The starting design was a 76-residue minibinder that laid two helices against an archaeal target, Tetratricopeptide repeat protein 21A/21B second ARM domain-containing protein.

Target sequence (possibly a single domain): MISRKMWGNIRSLYEQALPLMKEPGTVPEAVEKLKLIVKVQPGFHEATYALGYAHFLNGELDEAIIAWNMTVEADPGNSKANFGLAFGHMKNGDYEASRRYGRKALEGGYPEEKLRKLFEELDSLTSPEDMYEDGTILPAFDPV

Starting design: MSEEEIIEEFIELMKQLKNALRMLKIAEKEFKEAVGKGNEKAAKIVLEFIQMIAEEIEDLIEEIEELYEIYKEENQ

Co-folded model of the target and the binder:
């Protein structure tokens, strides 16, 4: 349990980091500020989400996934973090996990247009192996 | 203030002090790592955070001392 003053200082550090993510040259500074916050307050899910986004902007996808996992552990319905995880797992080739997190993002109210694009890309990435398994193209349809 | 209220406040202040010391330990580790990597920007960020923690610790110690003086006056 921390004092109101210390919470105010941590909140201020978090708010300083957000604008730094608007330009590539200041993203590394945002990462450092957010890492400190998350290390001392791992349950601050707004900061863990922002850290994941900062890592993503910095080209550090594995670190982004770690931070977004922390976010959903504290806030399972966080639609932005679930979408980030869906995207990150898709990029890592873990298509089953990507679909699972994408559905959680949809349930959490993430914009349907972005989710539609995600699922369409996942379908294109997972269908070719099934289409070629027996030397023929399999029909595409959902089980009821 | 009742004696029970004074003791409860001591316990709360000690919990806050313990947490500030935990944060300082984390910040010290991060500072050593930043310096070891030659990352001056990261090291400066961590030092500013250490300064914030040090001010919190000083304030907490002052509050504990003030509460102890109240306790002494009420219990001789």
């Amino acid at each position: 349990m921390i004092s109101r003053k210390m919470w105010g200082n941590i909140r201020s550090l978090y708010e300083q980091a957000l604008p730094l993510m608007k330009e590539p040259g200041t993203v590394p500074e945002a990462v450092e500020k957010l890492k400190l916050i998350v290390k001392v307050q791992p349950g601050f899910h707004e900061a863990t989400y922002a850290l994941g986004y900062a890592h993503f902007l910095n080209g550090e996808l594995d670190e982004a996934i770690i931070a977004w996992n922390m976010t959903v552990e504290a806030d399972p319905g966080n639609s932005k973090a679930n979408f980030g995880l869906a995207f990150g797992h898709m990029k890592n080739g873990d298509y089953e996990a990507s679909r699972r997190y994408g559905r959680k993002a949809l349930e959490g109210g993430y914009p349907e247009e972005k989710l539609r694009k995600l699922f369409e890309e996942l379908d294109s990435l997972t269908s070719p192996e099934d289409m070629y398994e027996d030397g023929t193209i399999l029909p595409a349809f959902d089980p009821v | 203030m009742s004696e029970e209220e004074i003791i409860e406040e001591f316990i709360e202040l000690m919990k806050q002090l313990k947490n500030a010391l935990r944060m300082l330990k984390i910040a010290e580790k991060e500072f050593k790592e930043a310096v070891g990597k030659g990352n001056e920007k990261a090291a400066k960020i961590v030092l500013e955070f250490i300064q914030m923690i040090a001010e919190e610790i000083e304030d907490l110690i002052e509050e504990i001392e003030e509460l102890y003086e109240i306790y002494k006056e009420e219990n001789q």

Binder M23 and I26 on helix 1 and F49 on helix 2 covered a hydrophobic patch formed by target I2, M6, L13, L36 and V40. On its flanks, binder E30 and D59 made salt bridges with target K39 and K5, respectively. All structures and binding outcomes here were predicted computationally, and none was measured.

## Round 1: positions 12, 19, 53

E12->M, N19->I and I53->K scored far below the starting design. Binder residue 19 exchanged a hydrogen bond to the target M1 backbone for packing against target M6, while residue 12 left the interface. Binder K53 placed a charge near the hydrophobic patch, a possible further cost.

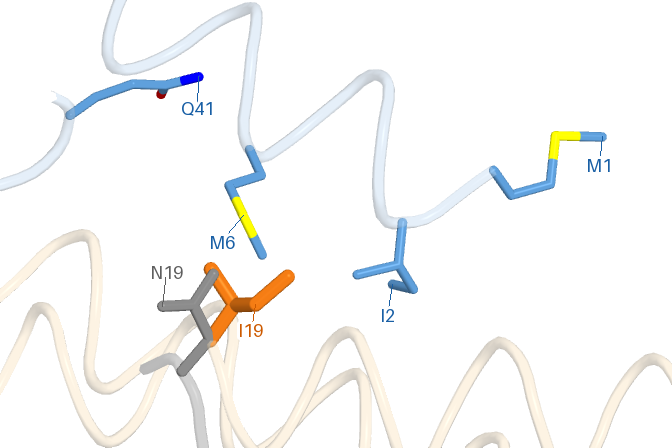
N19->I near target M1, I2 and M6, with the old side chain gray, the new one orange and target residues blue. Each close-up shows one of several predicted models, with close polar atoms joined by dashes; the description keeps to bonds found in a majority of the models.

## Round 2: positions 22, 53

R22->K and I53->V scored level with the starting design and were dropped. Binder residue 22 lost its hydrogen bond to the target V40 backbone, perhaps offset by binder V53 and F49 settling against target M6.

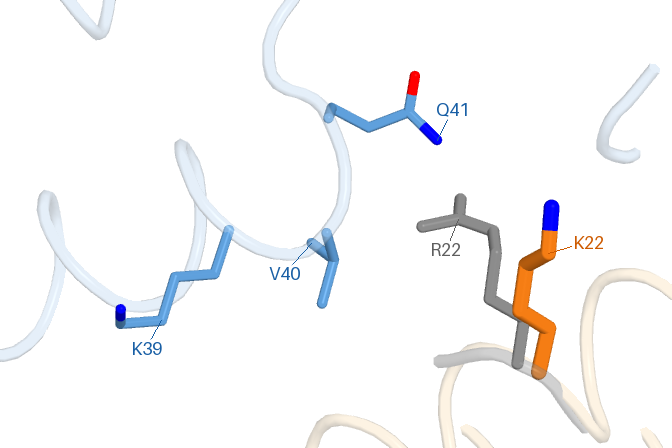
R22->K beside target K39, V40 and Q41.

## Round 3: positions 22, 30, 49

With R22->Q, E30->D and F49->I, the design greatly underperformed in silico. It could not be placed reliably, leaving its contacts unknown. All three side chains became smaller, plausibly compromising the hydrogen bond to target V40, the salt bridge to target K39 and the aromatic packing.

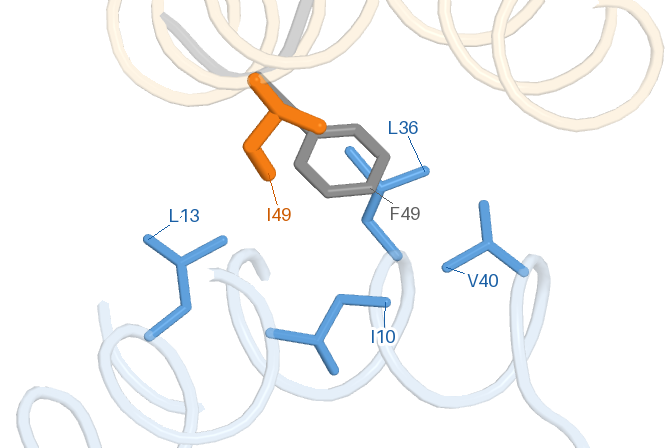
F49->I among target I10, L13, L36 and V40.

## Round 4: positions 23, 26

M23->A and I26->D were far inferior by the score, and no dependable binding geometry emerged. Both original side chains had covered target V40. Alanine probably left a gap, while aspartate is costly to bury against a nonpolar surface.

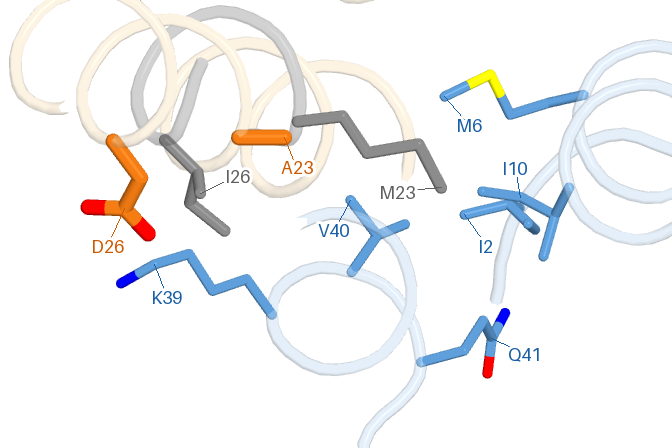
M23->A and I26->D near target I2, M6, K39 and V40.

## Round 5: positions 45, 46, 56

After I45->L, V46->I and E56->Q on helix 2, the modelled interface deteriorated. Binder L45 added contact with target E32, but I46 only grazed target L36, and Q56 lacked the hydrogen bond to target S3. No single cause was isolated.

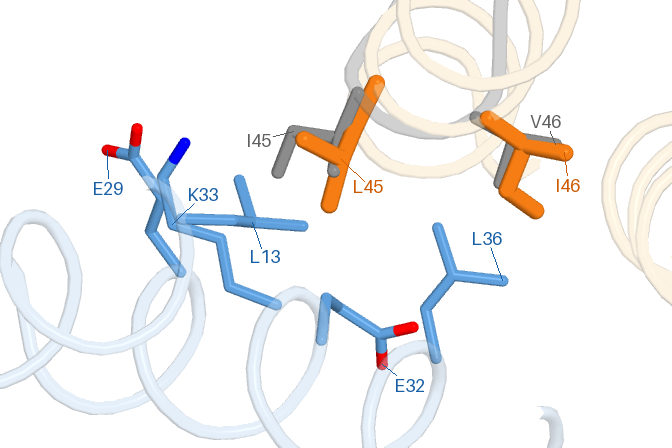
I45->L and V46->I facing target E32, K33 and L36.

## Round 6: positions 19, 56

N19->D and E56->T outperformed the starting design in silico and were carried forward. Both positions gave up hydrogen bonds but still touched target M1 and M6, respectively. Binder F49 newly reached target M6 and I10, suggesting that closer hydrophobic packing outweighed those losses.

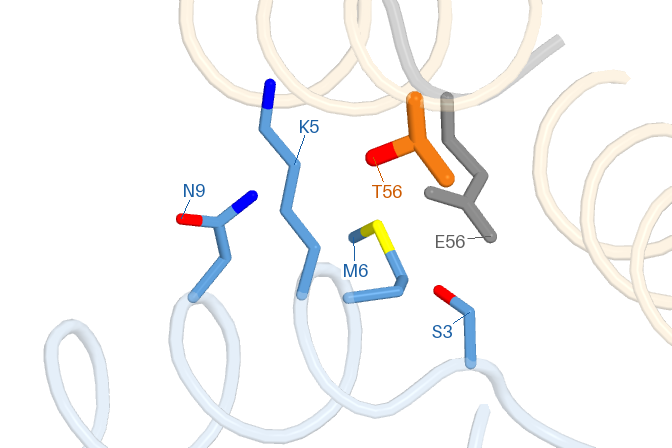
E56->T beside target S3, K5, M6 and N9.

## Round 7: positions 15, 23

K15->Q and M23->F scored far below the best design so far. Binder residue 15 lost its faint contact with target M1. Binder F23 kept methionine's partners, but F49 and I53 separated from target M6, so the rigid ring may have crowded the core.

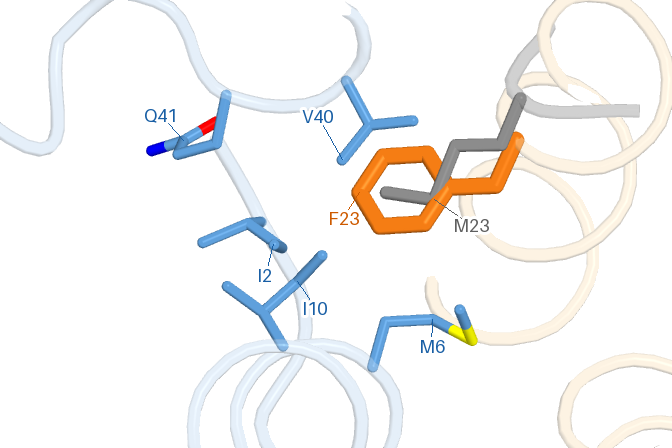
M23->F among target I2, M6, I10 and V40.

## Round 8: positions 16, 39, 55

Q16->Y, N39->Y and E55->T left the score essentially unchanged and were not kept. Binder Y16 added target I2 to its contacts without evident benefit. The binder's loop residue 39 and helix 2 residue 55 had little target contact before or after.

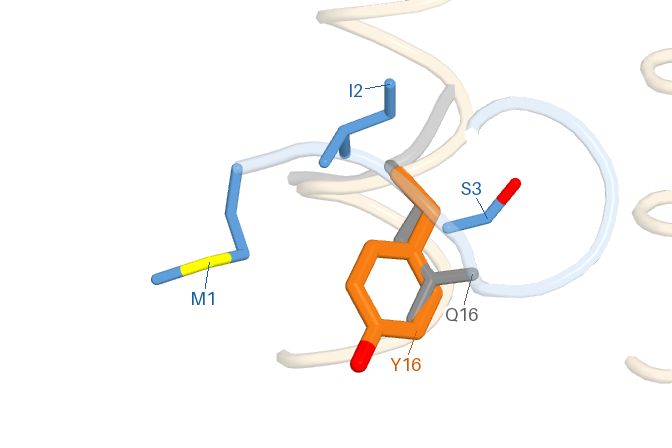
Q16->Y against target M1, I2 and S3.

## Round 9: positions 22, 53

The modelled interface deteriorated sharply with R22->Y and I53->W. Tyrosine did not reproduce arginine's hydrogen bond to target V40. Tryptophan extended from target M6 to N9 and I10, but binder M23 and F49 lost target I10 and M6, respectively, as though displaced by its bulk.

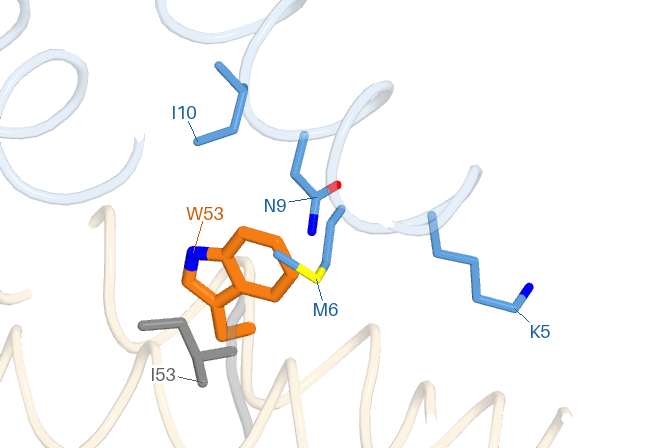
I53->W near target M6, N9 and I10.

## Round 10: positions 16, 46

Q16->T and V46->L underperformed in silico. Binder L46 met target L36 more fully, while residue 16 shifted from target M1 toward K5. Binder D19 gained hydrogen bonds to target S3, apparently too little compensation as binder F49 and T56 left target M6.

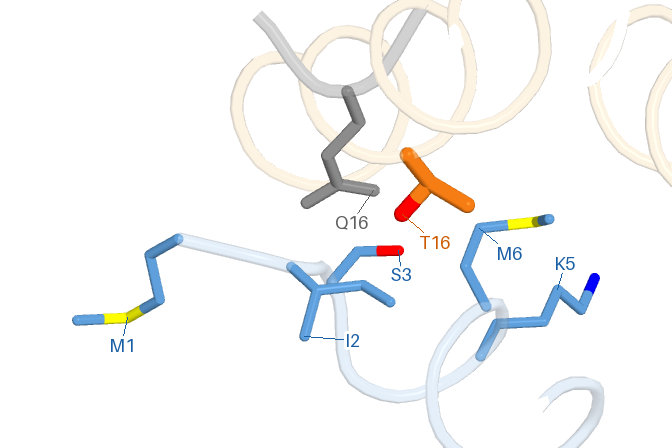
Q16->T beside target M1, S3 and K5.

## Round 11: positions 16, 55

Q16->Y and E55->Q roughly matched the best design so far, which was retained. Tyrosine again reached target I2, and binder residue 55 still only brushed target K5, consistent with a peripheral role.

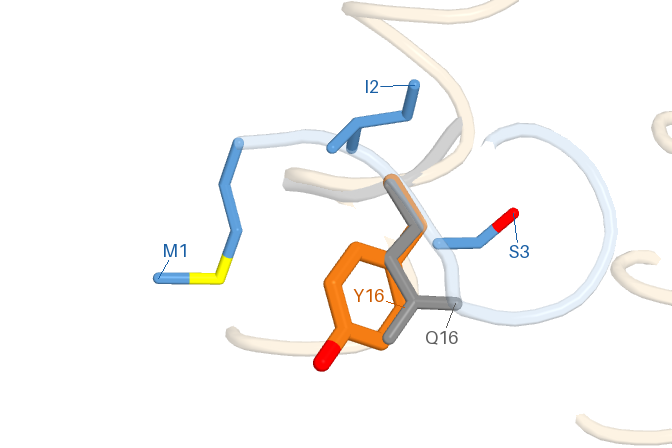
Q16->Y alongside target M1, I2 and S3.

## Round 12: positions 15, 16, 55

With K15->L, Q16->F and E55->D, the modelled interface improved, and all three replacements were carried forward. Binder L15 rested against target M1, F16 added target I2, and D55 remained marginal. Nonpolar cover for the target's first residues probably helped, although reaching target I2 had not sufficed with tyrosine.

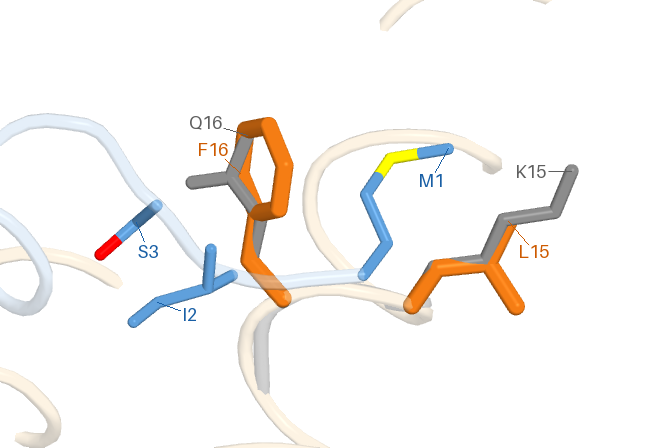
Q16->F and K15->L against target M1, I2 and S3.

## Round 13: positions 15, 39

L15->V and N39->E made no appreciable difference to the score and were set aside. The shorter valine only skimmed target M1, suggesting that close packing from binder position 15 was dispensable. Binder E39 found no lasting partner.

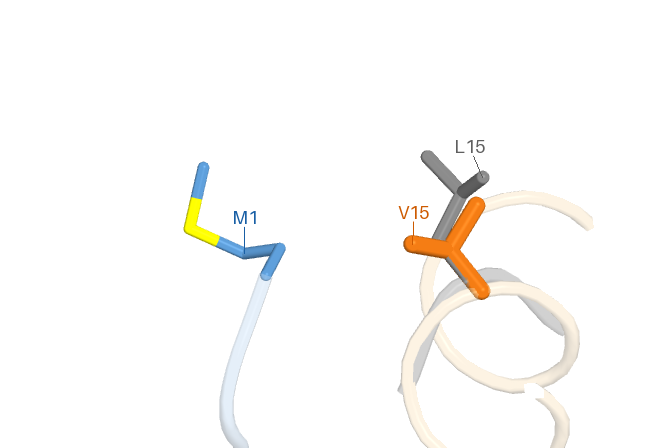
L15->V beside target M1.

## Round 14: positions 19, 30

D19->I and E30->W proved far inferior by the score, with no reliable placement on the target. Tryptophan could not preserve the salt bridge to target K39, a likely cost. However, isoleucine replaced a residue touching target M1 and had also accompanied the decline in round 1.

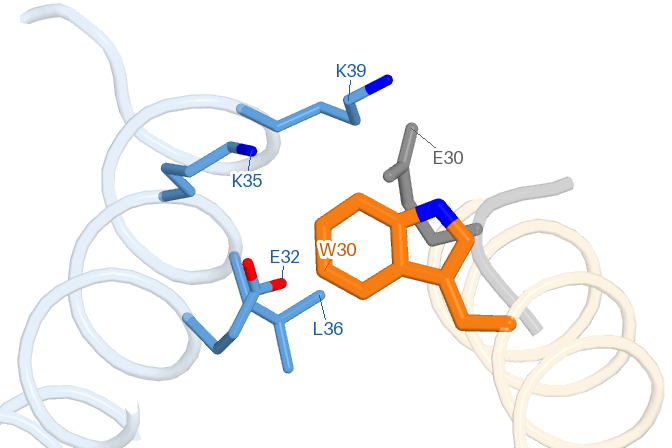
E30->W near target E32, L36 and K39.

## Round 15: positions 12, 15

E12->Q and L15->M scored on a par with the best design so far and were not adopted. Methionine preserved leucine's nonpolar contact with target M1, and binder residue 12 stayed at the fringe.

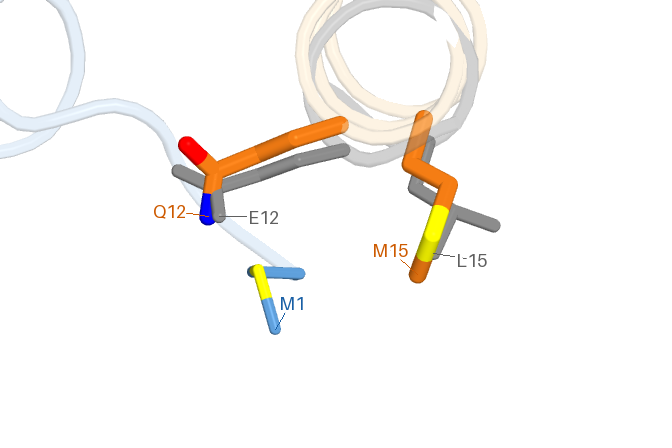
L15->M and E12->Q near target M1.

## Round 16: positions 16, 30, 46

F16->I, E30->S and V46->A underperformed heavily in silico. Binder I16 no longer reached target M1, and A46 scarcely met target L36. Binder S30 made a hydrogen bond to target K39 in place of the salt bridge. Although binder E33 took over that bridge, the smaller side chains probably left too much surface uncovered.

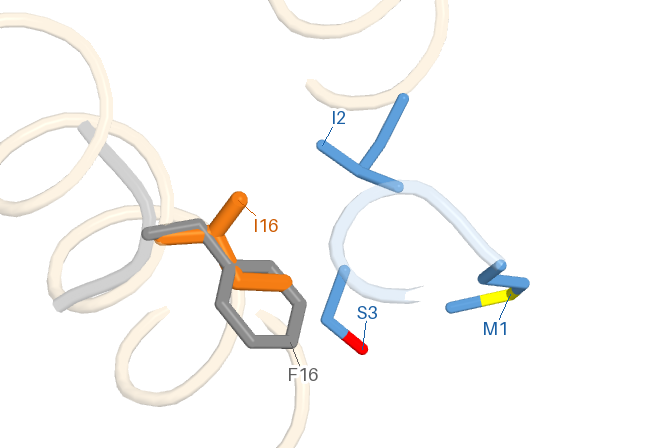
F16->I beside target M1, I2 and S3.

## Round 17: positions 15, 16, 49

Following L15->I, F16->I and F49->W, the modelled interface deteriorated greatly. Neither isoleucine held target M1. Binder W49 gained a hydrogen bond to target N9 but lost target M6, while binder R22 and T56 lost their hydrogen bonds. Together, the replacements may have shifted how the helices sat.

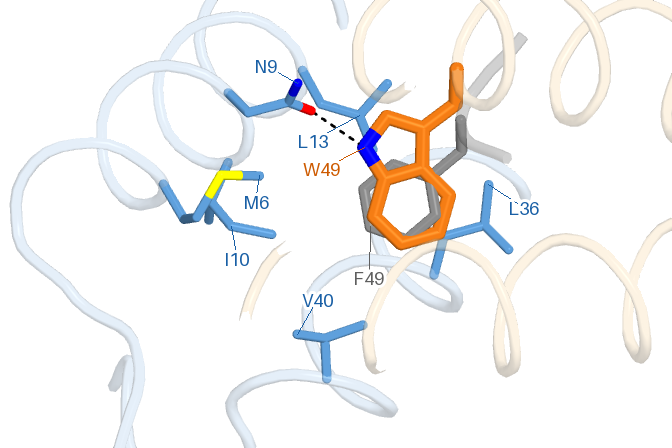
F49->W among target M6, N9, L13, L36 and V40.

## Round 18: positions 15, 23, 26

L15->M, M23->F and I26->Y scored far below the best design so far. Binder residues 15 and 23 kept their partners, but Y26 lost close packing with target K39 and V40, and binder R22 lost its hydrogen bond. Since L15->M had been tolerated earlier, the two rings were the likelier cause.

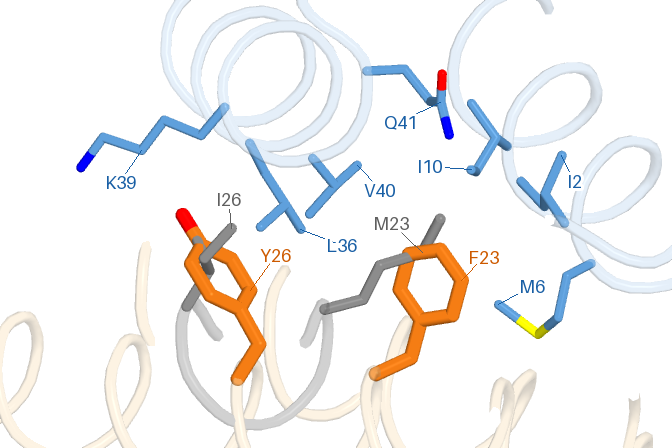
M23->F and I26->Y near target I2, M6, K39 and V40.

## The final design and the target's preferences

The best design overall came from round 12. It carried K15->L, Q16->F, N19->D, E55->D and E56->T, scored above the start and had a confidently predicted interface.

Final design: MSEEEIIEEFIELMLFLKDALRMLKIAEKEFKEAVGKGNEKAAKIVLEFIQMIADTIEDLIEEIEELYEIYKEENQ

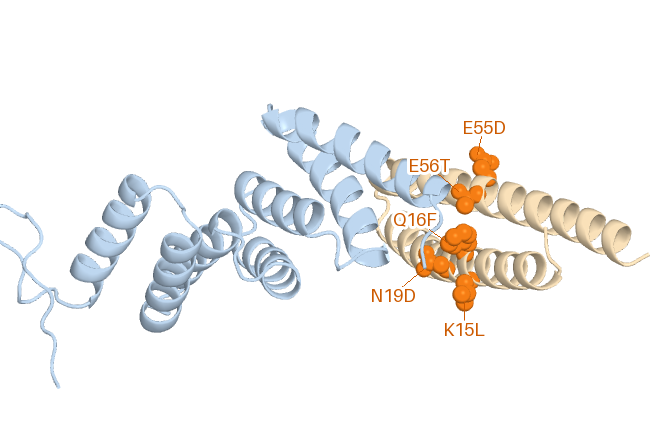
The final complex, with the target pale blue, the binder pale orange and side chains that differ from the start as orange spheres.

The predictions favored a closely fitted hydrophobic core over target M6, I10, L13, L36 and V40. The binder supplied it with flexible M23, aromatic F49 and medium-sized aliphatic residues at 26, 46 and 53. Around it, the best design kept acidic E30 and D59 opposite target K39 and K5, and R22 as a donor to the target V40 backbone.

Predicted gains came with small polar residues at binder 19 and 56, and with phenylalanine at 16 beside a nonpolar residue at 15, facing target M1 and I2. Binder positions 39 and 55 tolerated varied side chains.

Because replacements came in groups, individual effects remained inferences. With that caveat, the predictions argued against aromatic rings at binder 23, 26 or 53, charges in the core, shrinking M23, isoleucine at 16 or 19, and replacing E30 or F49.